# Fitting a nanobody to a DeoR family regulator

How does a binder grip a surface where greasy side chains lie among charged ones? This site on a DeoR family transcriptional regulator from Prevotella mixes leucine, methionine and valine with lysines and carboxylates. Burying hydrocarbon is generally favorable, but a charge stripped of water needs a partner.

Target sequence: MGNFNERQAQIIKLFADEPTAMVTIKDLEVKFGVSPTTAKSDIIGLLGENIVSEISLNKVKRAYIKGDGLDELLSKA

Starting nanobody: QVQLVESGGGLVQAGGSLRLSCAASGFTSRFDKVAWFRRAPGKEREFVAYIGWLDGDTEYTDSVKGRFTISRDHAKNTVSLQMNSLRPEDTAVYYCAKDDWSEYRPRVYWGQGTRVTVSA

Modelled complex:
Amino acid sequence: MGNFNERQAQIIKLFADEPTAMVTIKDLEVKFGVSPTTAKSDIIGLLGENIVSEISLNKVKRAYIKGDGLDELLSKA
Amino acid sequence: QVQLVESGGGLVQAGGSLRLSCAASGFTSRFDKVAWFRRAPGKEREFVAYIGWLDGDTEYTDSVKGRFTISRDHAKNTVSLQMNSLRPEDTAVYYCAKDDWSEYRPRVYWGQGTRVTVSA
């Protein structure tokens, strides 16, 4: 259990259900109906906990995959 | 493990074109993406391009923007990579992958790939 907002909890569930998924900021904007800035803020919190990892698609665009800390987080539930 | 079958590789002069193809099926999610990766001799596998199967969203690595175009054909369940203005540095084995980005690094669960050689 952490201090994750509802959108972050849904991102955690997405990766728990689909461990091989890749998610972009655009995917989060569409899924939650939020701005890019809000989607990025949600992801930054998860990066800080190693729940997701960042990969570079090019100089500008990043994407996010399951991080090594996700399994540890889920074992505390 | 289902291995994807890539085709269309070969030997081509710099400035030439090739079209790669990959069979792809089983998509049900907005997050389903199909990607091409490549591995040059002595280098790690690198991302080339992806396409979202349902929404058509695309992204390319910087070195191929404007030269490569990824596309999908729902009727044939294929993803294609049109490679124009090829350069010697595009020489690599090209791999098609679906929904396994947790292994973005060079672990091999994908097919054998299709070789593209671009001569100067």

All structures here, and all gains, losses and ties in binding, are computed rather than measured. Each step alters the best design so far, called the reference. Numbering is sequential along each chain and follows no antibody scheme.

## Step 1: P106I

The P106I mutant should bind the target far more avidly than the starting design. Pro106 in CDR3 has no stable contact, whereas isoleucine rests against target Leu14, Glu18 and Ala21, plausibly covering hydrocarbon that proline misses.

The pose also shifts. Framework Phe37 and Phe47 settle onto target Met22, and binder Asp55 pairs with target Lys26. Binder Phe31 leaves target Leu14 and Asp27, while binder Lys33 stops packing against Met22. This variant becomes the reference.

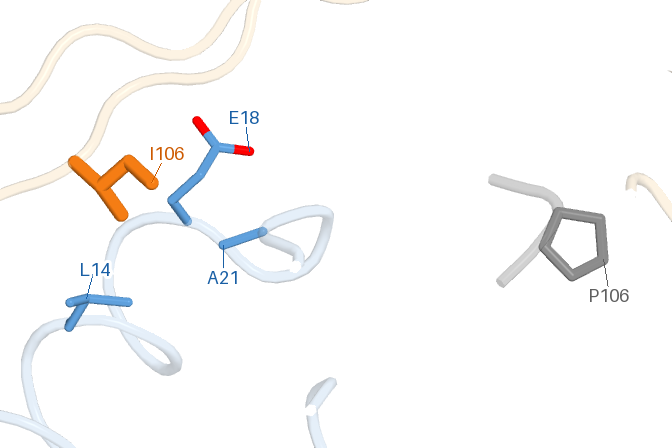
P106I beside target Leu14, Glu18 and Ala21, with the old binder laid onto the new pose (old side chain gray, new orange, target blue). Throughout, dashed lines are the polar contacts of just the one model drawn; the text goes by what most predictions agree on, which may be fewer bonds.

## Step 2: Y50L/D57L

The Y50L/D57L variant is likely to bind much less avidly than the reference. In CDR2, Tyr50 lies against target Thr24 and Leu57, and Asp57 forms a salt bridge with target Lys26. Leucines supply neither ring nor charge, and either loss could matter. The variant cannot be placed reliably, so its contacts are unknown.

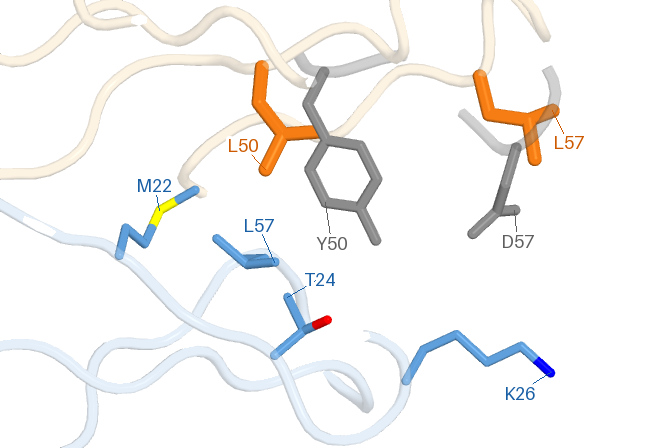
Y50L/D57L with target Met22, Thr24, Lys26 and Leu57.

## Step 3: D55E

The D55E variant is predicted to bind far worse. Binder Asp55 forms a salt bridge with target Lys26. Glutamate keeps the charge but adds a methylene, suggesting that reach matters, though there is no dependable pose to confirm it.

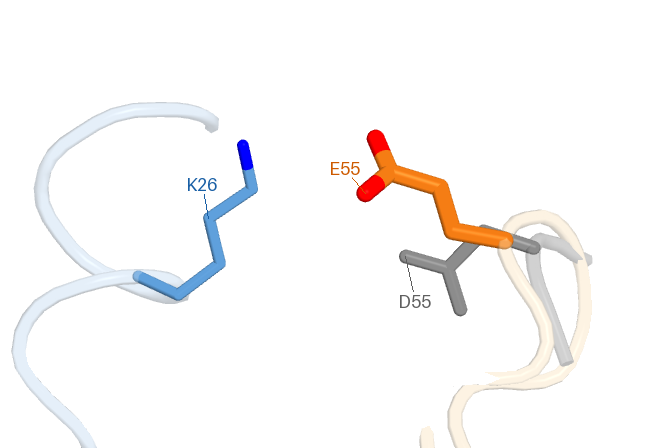
D55E with target Lys26.

## Step 4: Y50L/E59Q

With Y50L/E59Q, predicted binding worsens sharply. The binder again loses its Tyr50 ring, along with the charge of Glu59, which hydrogen-bonds to target Asn58 and lies against target Lys61. Glutamine may suit that lysine less well, but the pose is uncertain and neither change is isolated.

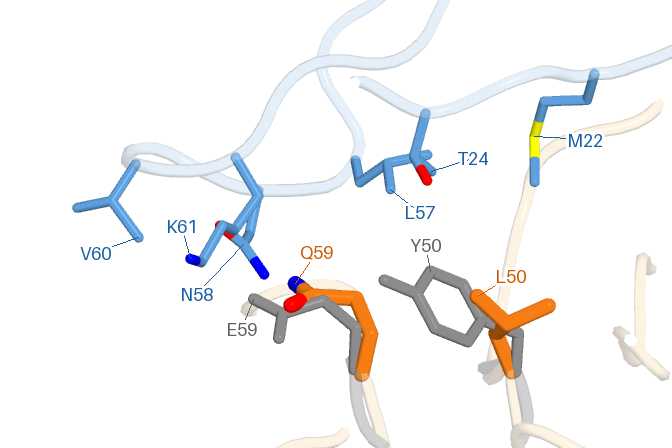
Y50L/E59Q laid onto the reference pose, with target Met22, Thr24, Leu57, Asn58, Val60 and Lys61.

## Step 5: E103T

Modelled engagement of the target by the E103T variant wanes greatly. Glu103 in CDR3 only grazes target Lys31, and the variant has no trustworthy pose. Lost electrostatic attraction is possible, but the contacts do not explain so large a drop.

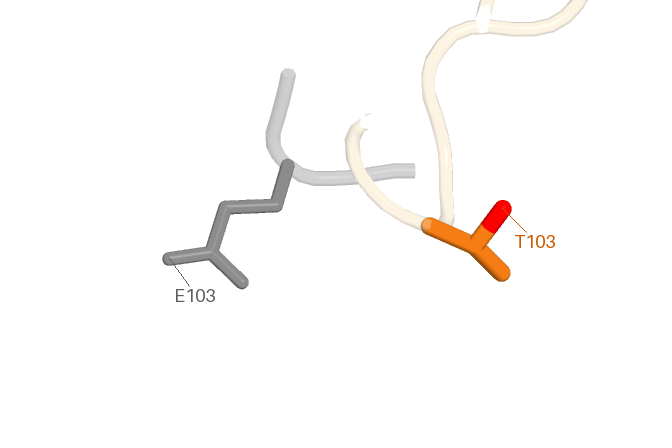
E103T, with no target residue near enough to draw.

## Step 6: F31L/K33R

The binder with F31L/K33R is expected to underperform the reference badly. In CDR1, Phe31 has no lasting contact, while Lys33 hydrogen-bonds to the target's Met22 backbone and pairs with its Asp27. Arginine's broader head may fit poorly there, although the new arrangement is unresolved and both changes remain suspects.

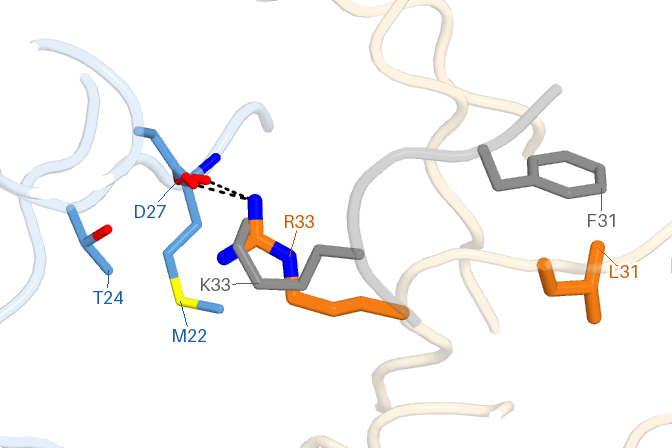
F31L/K33R with target Met22, Thr24 and Asp27.

## Step 7: W101F/V108I

The W101F/V108I mutant should bind far less avidly than the reference. Binder Trp101 spans target Leu14, Val23, Asp27 and Lys31. Binder Val108 touches target Glu18 and Ala21, and its backbone hydrogen-bonds to that glutamate. A smaller ring may cover too little, or isoleucine may crowd its neighbors. No reliable pose separates these possibilities.

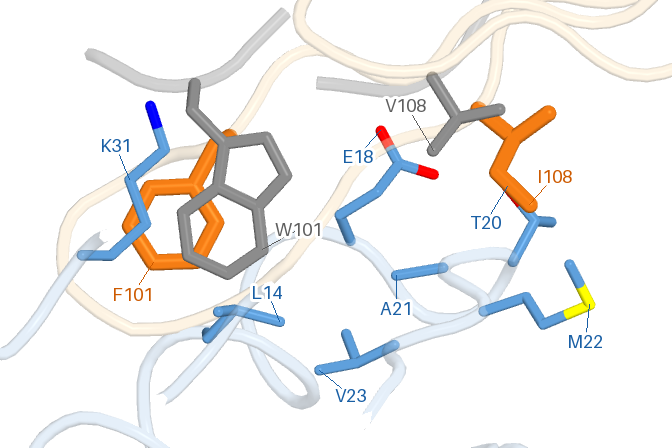
W101F/V108I laid onto the reference pose, with target Leu14, Glu18, Thr20, Ala21, Met22, Val23 and Lys31.

## Step 8: E59D/R107Y

The E59D/R107Y variant is likely to bind much more weakly. Shortening binder Glu59 could pull it away from target Asn58 and Lys61. Binder Arg107 only brushes target Glu18, but tyrosine removes a complementary charge. The variant's placement is uncertain, and either change could be responsible.

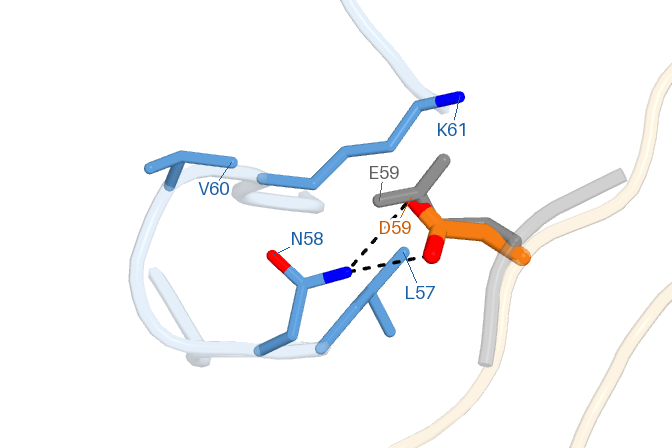
E59D with target Leu57, Asn58, Val60 and Lys61.

## Step 9: Y104R

The Y104R variant is expected to bind far worse. Tyr104 in CDR3 leans on target Gln10 and Phe32. A flexible, charged arginine presumably replaces that aromatic face poorly, though its own contacts cannot be assigned.

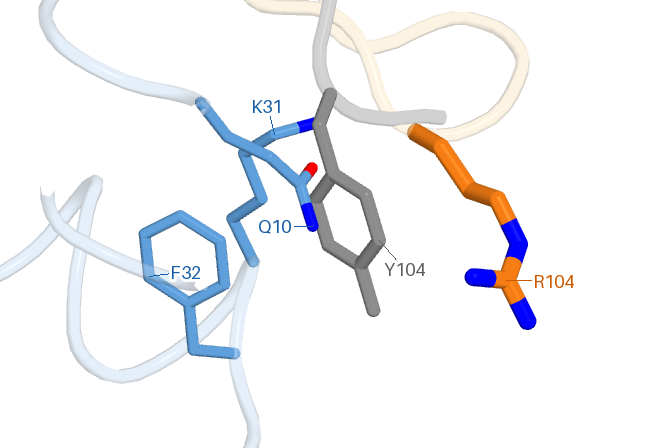
Y104R with target Gln10, Lys31 and Phe32.

## Step 10: D57G

For D57G, computed binding falls steeply. Glycine removes the binder carboxylate that pairs with target Lys26, and no convincing pose emerges. The salt bridge therefore looks important, although glycine may also loosen CDR2.

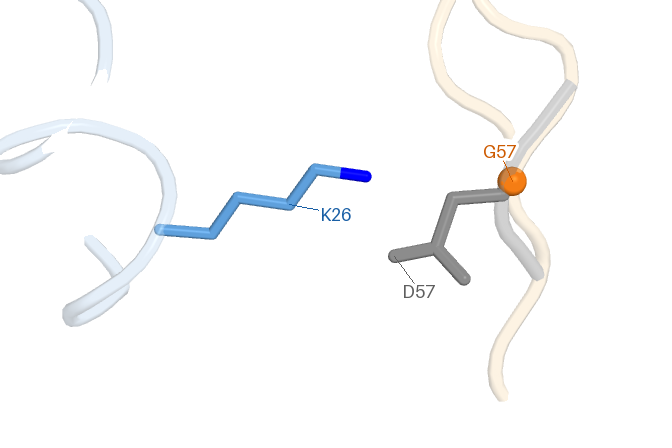
D57G laid onto the reference pose, with target Lys26.

## Step 11: E59D/I106M

Predicted engagement by the E59D/I106M variant weakens greatly. Binder Glu59 is again shortened beside target Asn58 and Lys61, while flexible methionine replaces the isoleucine against target Leu14, Glu18 and Ala21. The pose is unresolved, but a repeated loss with E59D casts suspicion on aspartate.

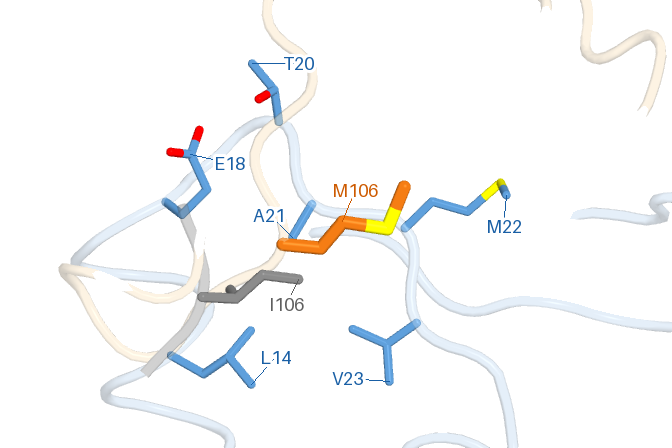
I106M laid onto the reference pose, with target Leu14, Glu18, Thr20, Ala21, Met22 and Val23.

## Step 12: F31L/G52Y

The binder with F31L/G52Y is predicted to outbind the reference, still the P106I design, by a wide margin. Neither old residue holds a steady contact. Now Leu31 meets target Asp27, Val30 and Lys31, while Tyr52 hydrogen-bonds to target Thr24 and Asp27 and lies along Lys26. Tyrosine seems suited to this mixed surface, offering a ring for lysine's hydrocarbon stem and a hydroxyl for polar neighbors, but the credit cannot be divided.

Binder Trp101 loses target Val23, and binder Tyr104 loses target Gln10. Both changes join the reference.

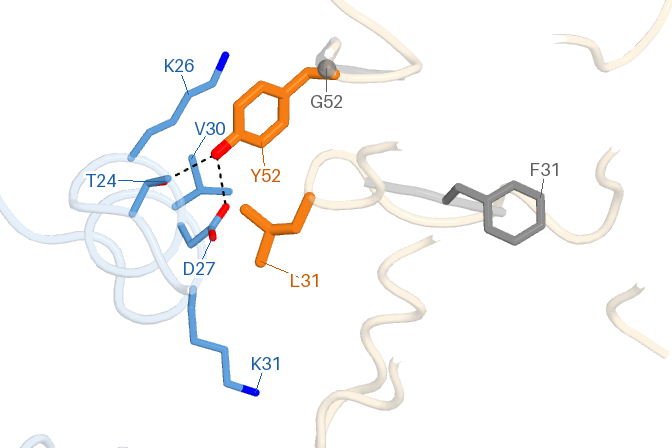
F31L/G52Y, with the old binder laid onto the new pose, beside target Thr24, Lys26, Asp27, Val30 and Lys31.

## Step 13: L54K/V108Q

The L54K/V108Q mutant should bind less avidly than the reference. Binder position 54 has no stable contact in either form. Gln108 still touches target Glu18 and gains a hydrogen bond to Thr20, but loses valine's Ala21 contact and backbone bond to Glu18. Hydrogen bonds from binder Lys33 and Trp110 to target Met22 and Thr20, respectively, also disappear. The gains, including a backbone bond from binder Ser102 to target Lys31, apparently fail to compensate.

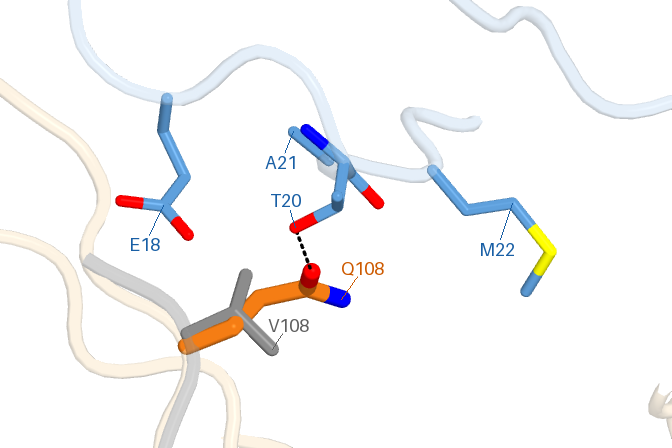
V108Q with target Glu18, Thr20, Ala21 and Met22.

## Step 14: Y52W/S102Y

The Y52W/S102Y variant is likely to bind about as well as the reference. Trp52 covers target Lys26 and Asp27 without tyrosine's hydrogen bonds. Binder Ser102 skims target Lys31, whereas Tyr102 finds no steady partner. Elsewhere, binder Leu31 loses target Asp27, but binder Tyr104 gains packing against target Gln10 and Phe32, and binder Arg105 pairs with target Asp17. These trades may cancel, and the reference stays.

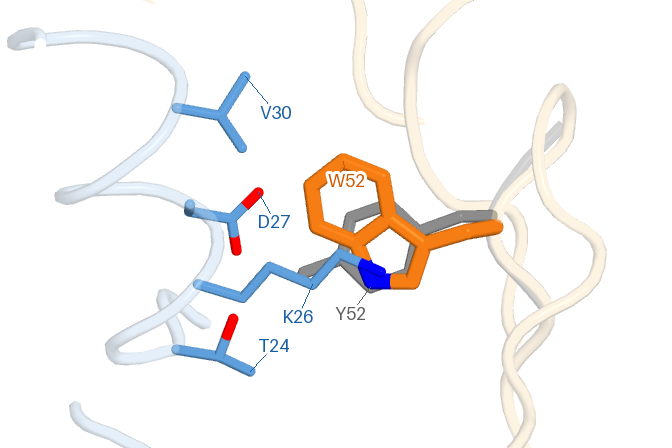
Y52W with target Thr24, Lys26, Asp27 and Val30.

## Step 15: L31I/I106L

The L31I/I106L variant is predicted to bind better. Ile31 retains leucine's contacts with target Asp27, Val30 and Lys31. Leu106 sits more lightly than isoleucine, just brushing target Leu14, Glu18, Ala21 and Val23, and the backbone of binder Ser102 gains a hydrogen bond to target Lys31. These contacts do not clearly explain the improvement. Both changes are carried forward.

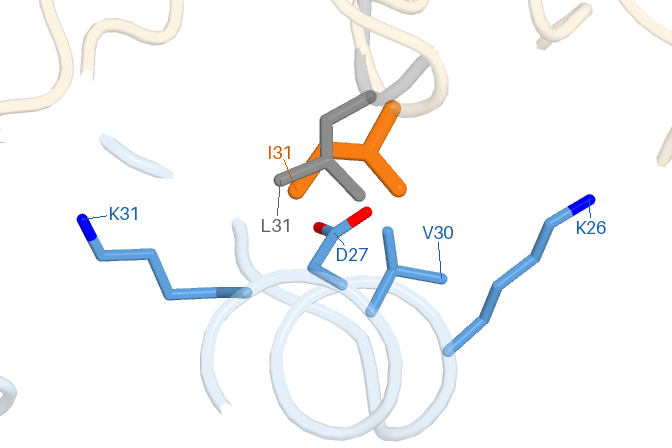
L31I with target Lys26, Asp27, Val30 and Lys31.

## Step 16: L106M

With L106M, predicted binding holds. Methionine rests against target Leu14 and Ala21, which leucine only skims, yet brings no clear advantage, so leucine stays. This tolerance points further toward E59D as the problem in step 11, although the background differs.

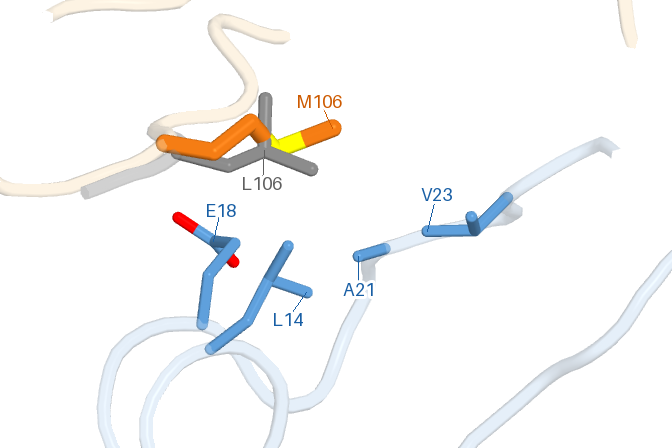
L106M with target Leu14, Glu18, Ala21 and Val23.

## What this target wants

The best design carries F31I/G52Y/P106L and is predicted to bind far better than the start, with a confidently modelled interface.

Final sequence: QVQLVESGGGLVQAGGSLRLSCAASGFTSRIDKVAWFRRAPGKEREFVAYIYWLDGDTEYTDSVKGRFTISRDHAKNTVSLQMNSLRPEDTAVYYCAKDDWSEYRLRVYWGQGTRVTVSA

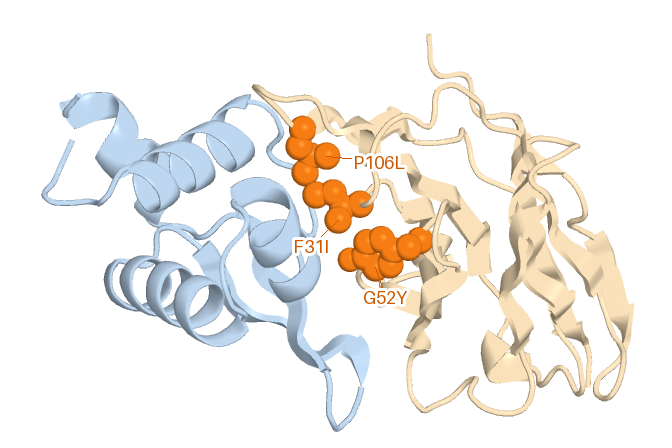
The final complex, with the target pale blue, the binder pale orange and side chains that differ from the start as orange spheres.

The predictions favor nonpolar side chains at the binder's position 106 (leucine, methionine or isoleucine) near target Leu14 and Ala21, and at 31 (isoleucine or leucine) beside target Val30. They favor tyrosine or tryptophan at 52, against target Lys26 and Asp27. Binder Phe37, Phe47 and Tyr50 cover the region of target Met22 and Leu57, while Trp101, Tyr104 and Val108 appear worth keeping in CDR3.

The binder's charged positions look less forgiving. The models favor aspartates at 55 and 57 for target Lys26 and glutamate at 103. Paired changes also suggest keeping binder Lys33 for target Asp27, and binder Glu59 for target Asn58 and Lys61. They argue against proline at 106, arginine at 104, and resizing or neutralizing these acids, even when the substitution looks conservative.